# Mutating a minibinder against a Spirochaetales stress responsive protein

The target is a stress responsive protein from Spirochaetales, possibly one domain of it.

Target sequence: MISHNVFFELKNDSEEAVSKLISECHKYLKPIEGIIYFIAGSMHEEHDRDVNVRDYHVATHVTFRNQEAHDKYQIHPLHNEFAERNKDNWKSVRVFDWLPDYNC

Starting minibinder: HNNSYSRAELKALLDAAIAEFRPILERFVKARIAAGKDTEDQIFEAAKAAGEKRFQEFKDEYLKNSPQYAAEIHRDFMVRLDLDFEKLMQ

The predicted pose of the binder on its target:
Amino acid sequence: MISHNVFFELKNDSEEAVSKLISECHKYLKPIEGIIYFIAGSMHEEHDRDVNVRDYHVATHVTFRNQEAHDKYQIHPLHNEFAERNKDNWKSVRVFDWLPDYNC
Amino acid sequence: HNNSYSRAELKALLDAAIAEFRPILERFVKARIAAGKDTEDQIFEAAKAAGEKRFQEFKDEYLKNSPQYAAEIHRDFMVRLDLDFEKLMQ
């Protein structure tokens, strides 16, 4: 399993733009094969401790079966269309990939 | 009567749901392997769809009054489904 987490900081950060990007994640990214679990959402603005990262607006979480599923996702036509449609509004994109530790 | 379950109670209910679902998943996956018409990726997507349906039943029964746990429990169910699936594909 691979945990793939992406944090989008937007140029236009209106509520409408945030909601649209989340909707685009569900439309273009969620249907891609090899995903165990998918969720997208907005930054939780009420969490403002010093250690909280707050310089983003939308996050996606994707858990992939394996490395092959991740690699196919990255080159998938829907993934490319998602990026092409939305990249003009991205101020920054940060990716945190990690390996879940399950002892089952 | 709508029950409000604690996180610990929901984890226990999830354990029971997975134990009940596991033999159903095994029969489903083994039948598709034996039919020989599907790739491993296609079998996974079918197993995932069956698992999502089972999770929706769990959500409707146990998560109505504890919606704050829905995302965590959903993820836990789907991860355990994949662990079981991967064992079947070995």
């Amino acid at each position: 399993m691979i945990s793939h987490n992406v944090f989008f900081e937007l140029k236009n950060d209106s509520e409408e733009a945030v909601s649209k990007l989340i909707s685009e994640c569900h439309k273009y990214l969620k249907p891609i094969e090899g995903i165990i679990y998918f969720i997208a959402g907005s930054m939780h603005e009420e969490h403002d401790r010093d250690v909280n990262v707050r310089d983003y607006h939308v996050a996606t979480h994707v858990t992939f079966r394996n490395q092959e599923a991740h690699d196919k996702y990255q080159i998938h036509p829907l993934h490319n269309e998602f990026a092409e449609r939305n990249k003009d509004n991205w101020k920054s994109v940060r990716v945190f990939d990690w390996l879940p530790d399950y002892n089952c | 009567h709508n029950n409000s379950y604690s996180r610990a109670e929901l984890k226990a209910l999830l354990d029971a749901a997975i134990a009940e679902f596991r033999p159903i998943l095994e029969r489903f996956v083994k039948a598709r392997i034996a039919a020989g018409k599907d790739t491993e990726d296609q079998i996974f997507e079918a197993a995932k769809a069956a698992g999502e349906k089972r999770f929706q039943e769990f959500k409707d029964e146990y998560l109505k009054n504890s919606p704050q746990y829905a995302a965590e429990i959903h993820r836990d169910f789907m991860v355990r489904l994949d662990l079981d699936f991967e064992k079947l594909m070995q």

All structures and outcomes here are computed, and none has been tested by experiment.

1. With the starting binder as the reference, the first mutant has leucine in place of both Ala71 and Val79, and arginine in place of Leu83, all in helix 3. It ranks about the same. Leu71 adds packing against the target's Ile39, and Arg83 takes over from position 79 in touching target Tyr102. Binder Asp82, however, loses its salt bridge to target Arg65, so gains and losses may cancel.

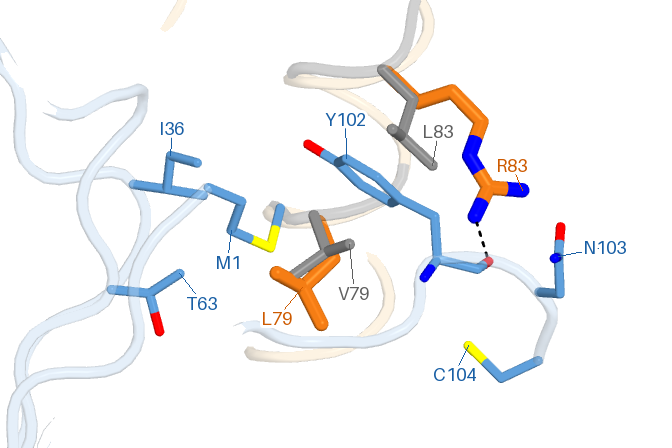
Leucine in place of Val79 and arginine in place of Leu83 near target Met1 and Tyr102, with old side chains gray, new ones orange and target residues blue. The close-ups each come from a single predicted structure, whose polar contacts are dashed; the text follows the consensus of the predictions, so the two can differ.

2. Leucine in place of Phe44 and methionine in place of Ala71 give a far poorer predicted binder, with no reliable docking position. In the reference, Phe44 reaches from helix 2 to the target's Gly34, Ile35, Ile36 and Arg65. Leucine may be too small to cover this patch, though Met71 could also contribute.

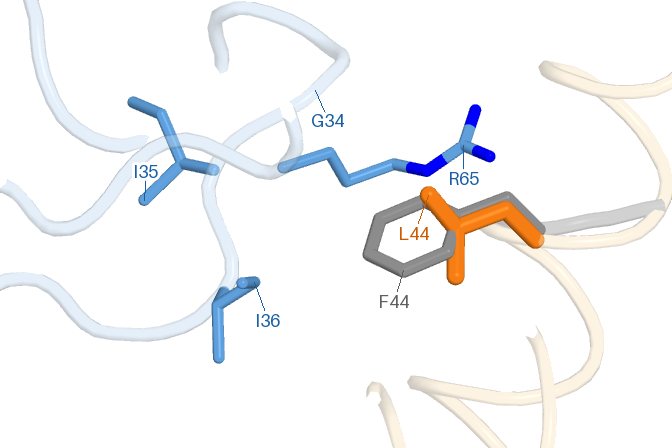
Leucine in place of Phe44, overlaid on the reference pose beside target Gly34, Ile35, Ile36 and Arg65.

3. With lysine in place of Arg75 and isoleucine in place of Val79, the mutant is predicted to bind better and becomes the reference. Lys75 rests against the target's Tyr37, as arginine did. Ile79 keeps valine's contacts with target Met1 and Tyr102 and also reaches Thr63. Its extra carbon plausibly improves the fit, but neither mutation is tried alone.

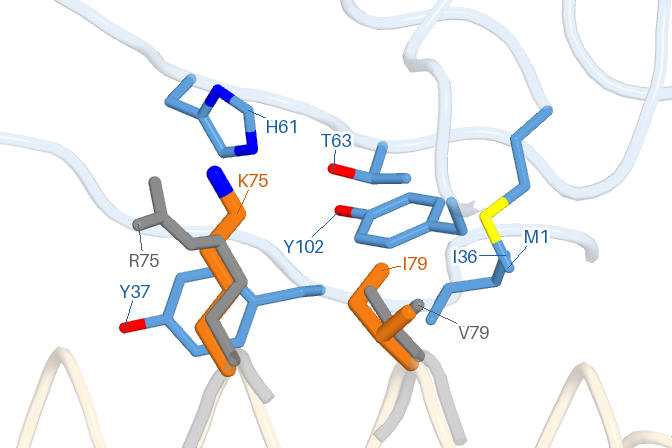
Isoleucine in place of Val79 and lysine in place of Arg75, with target Met1, Tyr37, Thr63 and Tyr102.

4. This mutant carries glutamate in place of Ile24, serine in place of Ala71 and tyrosine in place of Asp82. It ranks better, and all three carry forward. Tyr82 still packs against the target's Met1 and Ile36, and trades aspartate's salt bridge with Arg65 for packing and a hydrogen bond to that residue's backbone. An aromatic ring probably suits this partly nonpolar surface, even though binder Glu86 also loses its bridge to Arg65. Ser71 preserves a backbone hydrogen bond to target Tyr37, while Glu24, in helix 1, makes no lasting contact.

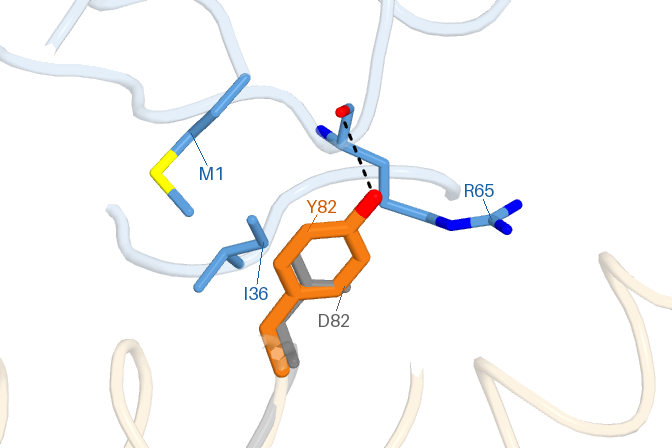
Tyrosine in place of Asp82, with target Met1, Ile36 and Arg65.

5. Isoleucine in place of Phe44, valine in place of Met78 and glutamine in place of Tyr82 rank far worse, and the complex cannot be modelled with confidence. All three original side chains lie against the target's Ile36, so shrinking them together probably strips away much of its hydrophobic cover.

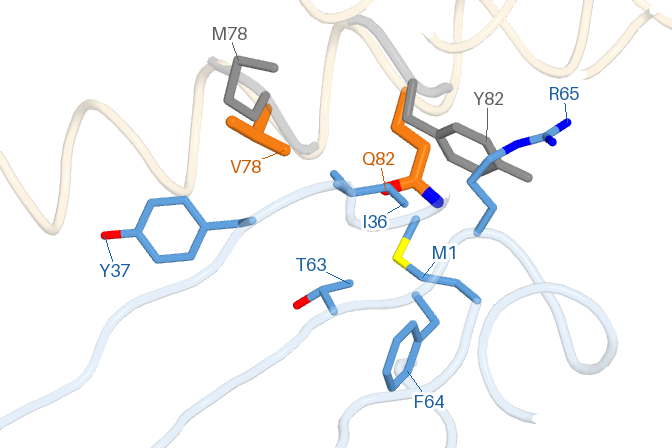
Glutamine in place of Tyr82 and valine in place of Met78, overlaid on the reference pose near target Met1, Ile36 and Arg65.

6. Next come glutamate in place of Lys59, asparagine in place of Ser66 and alanine in place of Leu81. The mutant is expected to be a stronger binder and becomes the reference. None of these positions touches the target consistently, so their contacts do not explain the gain. Elsewhere, binder Glu40 now packs against target Arg65 and binder Lys75 against target His61, suggesting an indirect adjustment.

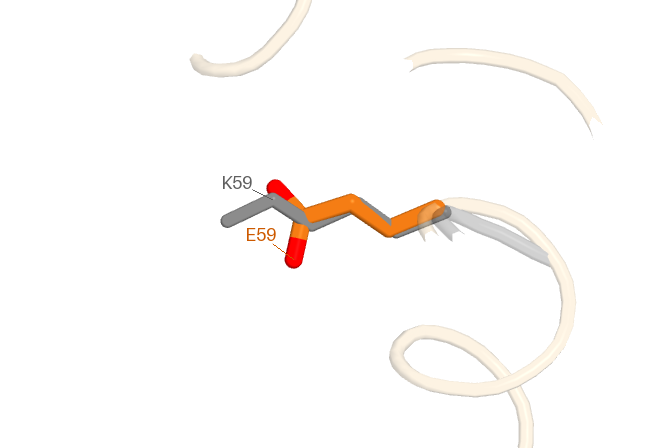
Glutamate in place of Lys59, with no target residue near enough to draw.

7. A mutant with tryptophan in place of Glu40, tyrosine in place of Glu45 and methionine in place of Lys75 is predicted to bind far worse. Tyr45 and Met75 retain the old contacts, but Trp40 can only pack against the target's Arg65, where glutamate also paired with its charge. Binder Asp41 loses its salt bridge to target Lys72 too, so weaker charge pairing is a plausible cause.

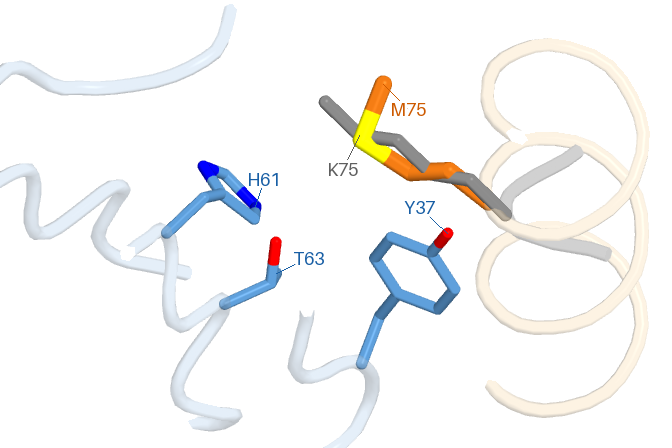
Methionine in place of Lys75, with target Tyr37, His61 and Thr63.

8. Methionine in place of Phe44, together with aspartate in place of Lys48, makes a much poorer predicted binder whose placement is uncertain. Lys48 packs against the target's Ile35 and donates a hydrogen bond to its backbone. Aspartate is too short and the wrong charge to copy this, and flexible methionine lacks phenylalanine's flat face. Either change could be responsible.

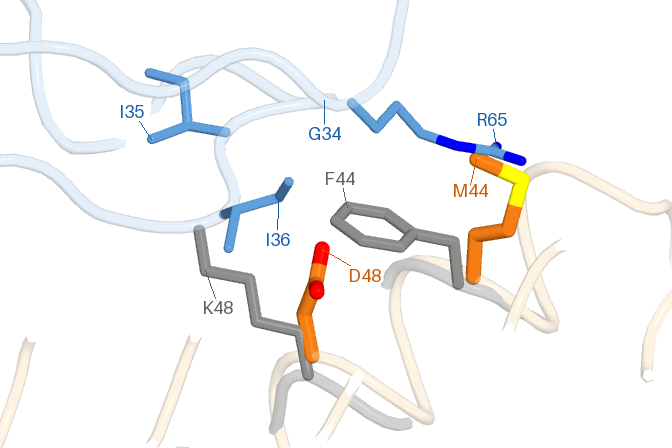
Methionine in place of Phe44 and aspartate in place of Lys48, overlaid on the reference pose by target Gly34, Ile35, Ile36 and Arg65.

9. With lysine in place of Glu40 and valine in place of Phe44, the design ranks far worse and finds no dependable binding position. Both original residues contact the target's Arg65. Lysine would bring a like charge to a former salt bridge, while valine would leave much of the ring's space empty.

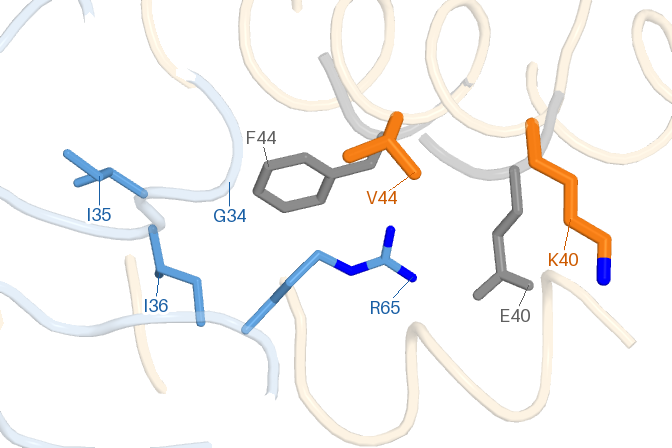
Valine in place of Phe44 and lysine in place of Glu40, overlaid on the reference pose near target Ile36 and Arg65.

10. Here the binder has alanine in place of Lys75, arginine in place of Met78 and phenylalanine in place of Tyr82, and is expected to be far weaker. Phe82 keeps the target's Ile36 but loses Met1 and Arg65, including the hydrogen bond, which suggests a role for tyrosine's hydroxyl. Arg78 leans on target Tyr37, Ala75 no longer reaches target His61, and binder Ser71 loses its backbone bond, so the cost may be shared.

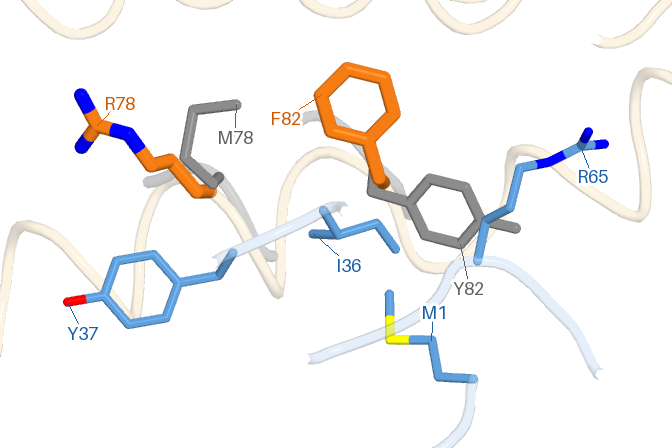
Phenylalanine in place of Tyr82 and arginine in place of Met78, with target Met1, Ile36, Tyr37 and Arg65.

11. Isoleucine in place of Glu40, arginine in place of Lys75 and leucine in place of Phe85 yield a far poorer predicted binder. Ile40 only grazes the target's Arg65, Leu85 gives up a marginal contact with it, and Arg75 misses target His61. Binder Tyr82 also comes off target Met1 and Ile36. Binder Glu86 regains its salt bridge to Arg65, apparently too little to compensate.

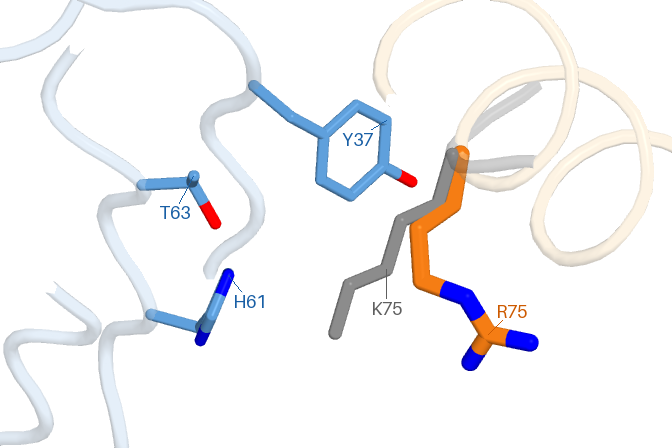
Arginine in place of Lys75, with target Tyr37, His61 and Thr63.

12. The mutant with arginine in place of Glu45 and leucine in place of Lys75 ranks far worse. Arg45 forms a salt bridge with the target's Glu33, but gives up glutamate's packing there and its hydrogen bond to the backbone of target Gly34. Leu75 keeps target Tyr37 and loses His61. The new charge pair may be worth less than the backbone bond, since exposed salt bridges often contribute little.

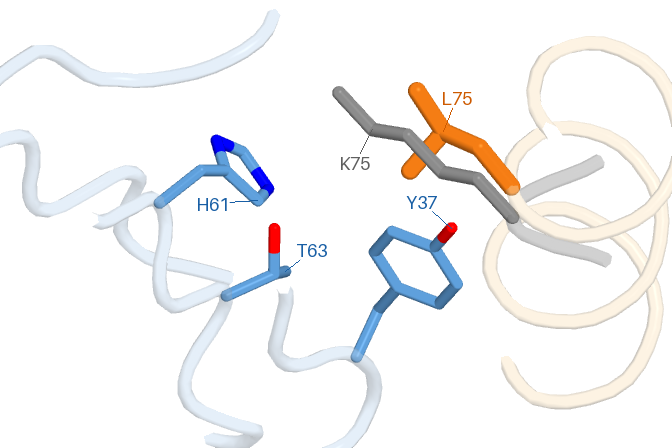
Leucine in place of Lys75, with target Tyr37, His61 and Thr63.

13. Given glutamine in place of Glu40, arginine in place of Lys75 and isoleucine in place of Tyr82, the design is predicted to bind much worse. Uncharged Gln40 scarcely meets the target's Arg65, Arg75 again misses target His61, and Ile82 holds none of tyrosine's contacts. Binder Phe85 and Glu86 engage Arg65 instead, but seem to be poor substitutes.

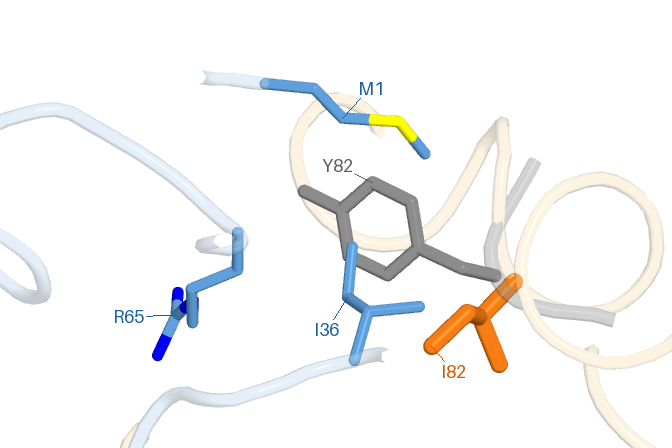
Isoleucine in place of Tyr82, with target Met1, Ile36 and Arg65.

14. Aspartate in place of Ser71, serine in place of Met78 and alanine in place of Leu83 produce a far poorer predicted binder. Asp71 keeps its backbone bond and adds contact with the target's Ile39, and Ser78 sits against target Ile36 and Tyr37, putting polar groups on largely nonpolar surfaces. Ala83 loses target Tyr102, while binder Tyr82 parts from target Met1 and Arg65. Helix 3 may have shifted around the smaller side chains.

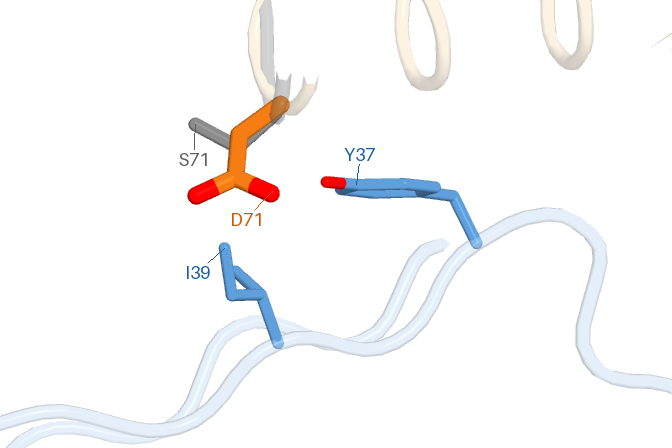
Aspartate in place of Ser71, with target Tyr37 and Ile39.

15. Valine in place of Ala70 and glutamine in place of Lys75 leave the ranking essentially unchanged, and the reference stays. Position 70 has no stable target contact either way. Gln75 keeps the target's Tyr37 but loses His61, and binder Ile79 loses target Met1. Neither lysine's charge nor its His61 contact seems essential, which points toward the accompanying mutations in earlier setbacks involving position 75.

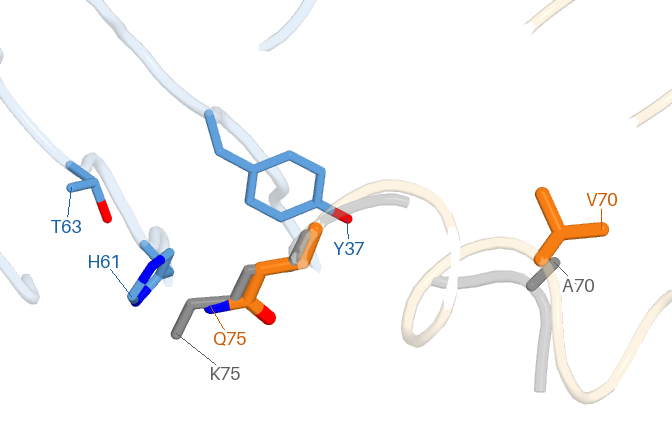
Glutamine in place of Lys75 and valine in place of Ala70, with target Tyr37, His61 and Thr63.

16. With methionine in place of Phe44 and phenylalanine in place of His74, the mutant is expected to be a much weaker binder, and no trustworthy complex emerges. His74 normally lies against the target's Tyr37, where a larger, nonpolar ring might fit differently. Still, every replacement of Phe44 has left the docking uncertain, making it the likelier cause.

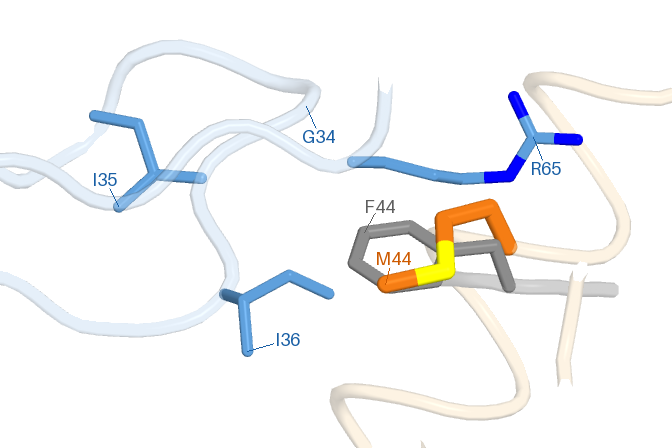
Methionine in place of Phe44, overlaid on the reference pose beside target Gly34, Ile35, Ile36 and Arg65.

17. Arginine in place of Lys48, serine in place of His74 and asparagine in place of Phe85 rank far worse, with no convincing placement even though Phe44 remains. Bulkier arginine may not reproduce lysine's bond to the backbone of target Ile35, and serine offers no ring to target Tyr37. Phe85 only brushes target Arg65, but might support the binder's own fold.

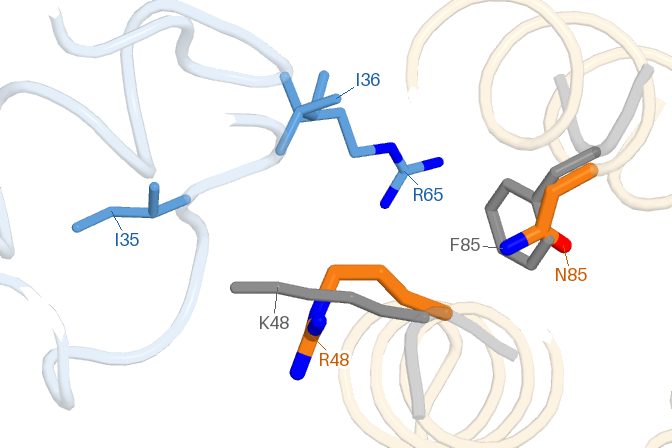
Arginine in place of Lys48 and asparagine in place of Phe85, overlaid on the reference pose near target Ile35, Ile36 and Arg65.

The best design is mutant 6, which also carries the mutations of mutants 3 and 4. It is predicted to bind far better than the starting design, with a confidently modelled interface.

Final sequence: HNNSYSRAELKALLDAAIAEFRPELERFVKARIAAGKDTEDQIFEAAKAAGEKRFQEFEDEYLKNNPQYASEIHKDFMIRAYLDFEKLMQ

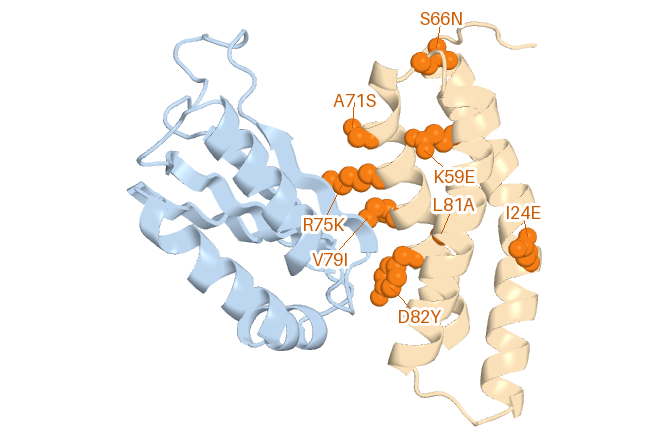
The final complex, with the target pale blue, the binder pale orange and side chains that differ from the start as orange spheres.

The predictions favor a binder that covers the target's Gly34 to Tyr37 stretch and Arg65 with aromatic rings, edged by polar contacts. On helix 2, that means Phe44 over target Ile36 and its neighbors, acidic Glu40 and Asp41 facing target Arg65 and Lys72, and Glu45 and Lys48 bonding to the target backbone. On helix 3, it means Tyr82 for both packing and hydrogen bonding, His74 against target Tyr37, and hydrophobic Ile79 and Leu83 near target Tyr102. Position 75 accepts lysine or glutamine, while position 71 bonds through its backbone and tolerates some variety.

Because mutations always come in groups, these individual roles remain inferences. The predictions argue against replacing Phe44 or Tyr82 with nonaromatic side chains, removing the charge of Glu40, making Met78 small or charged, and giving up backbone hydrogen bonds for an exposed salt bridge.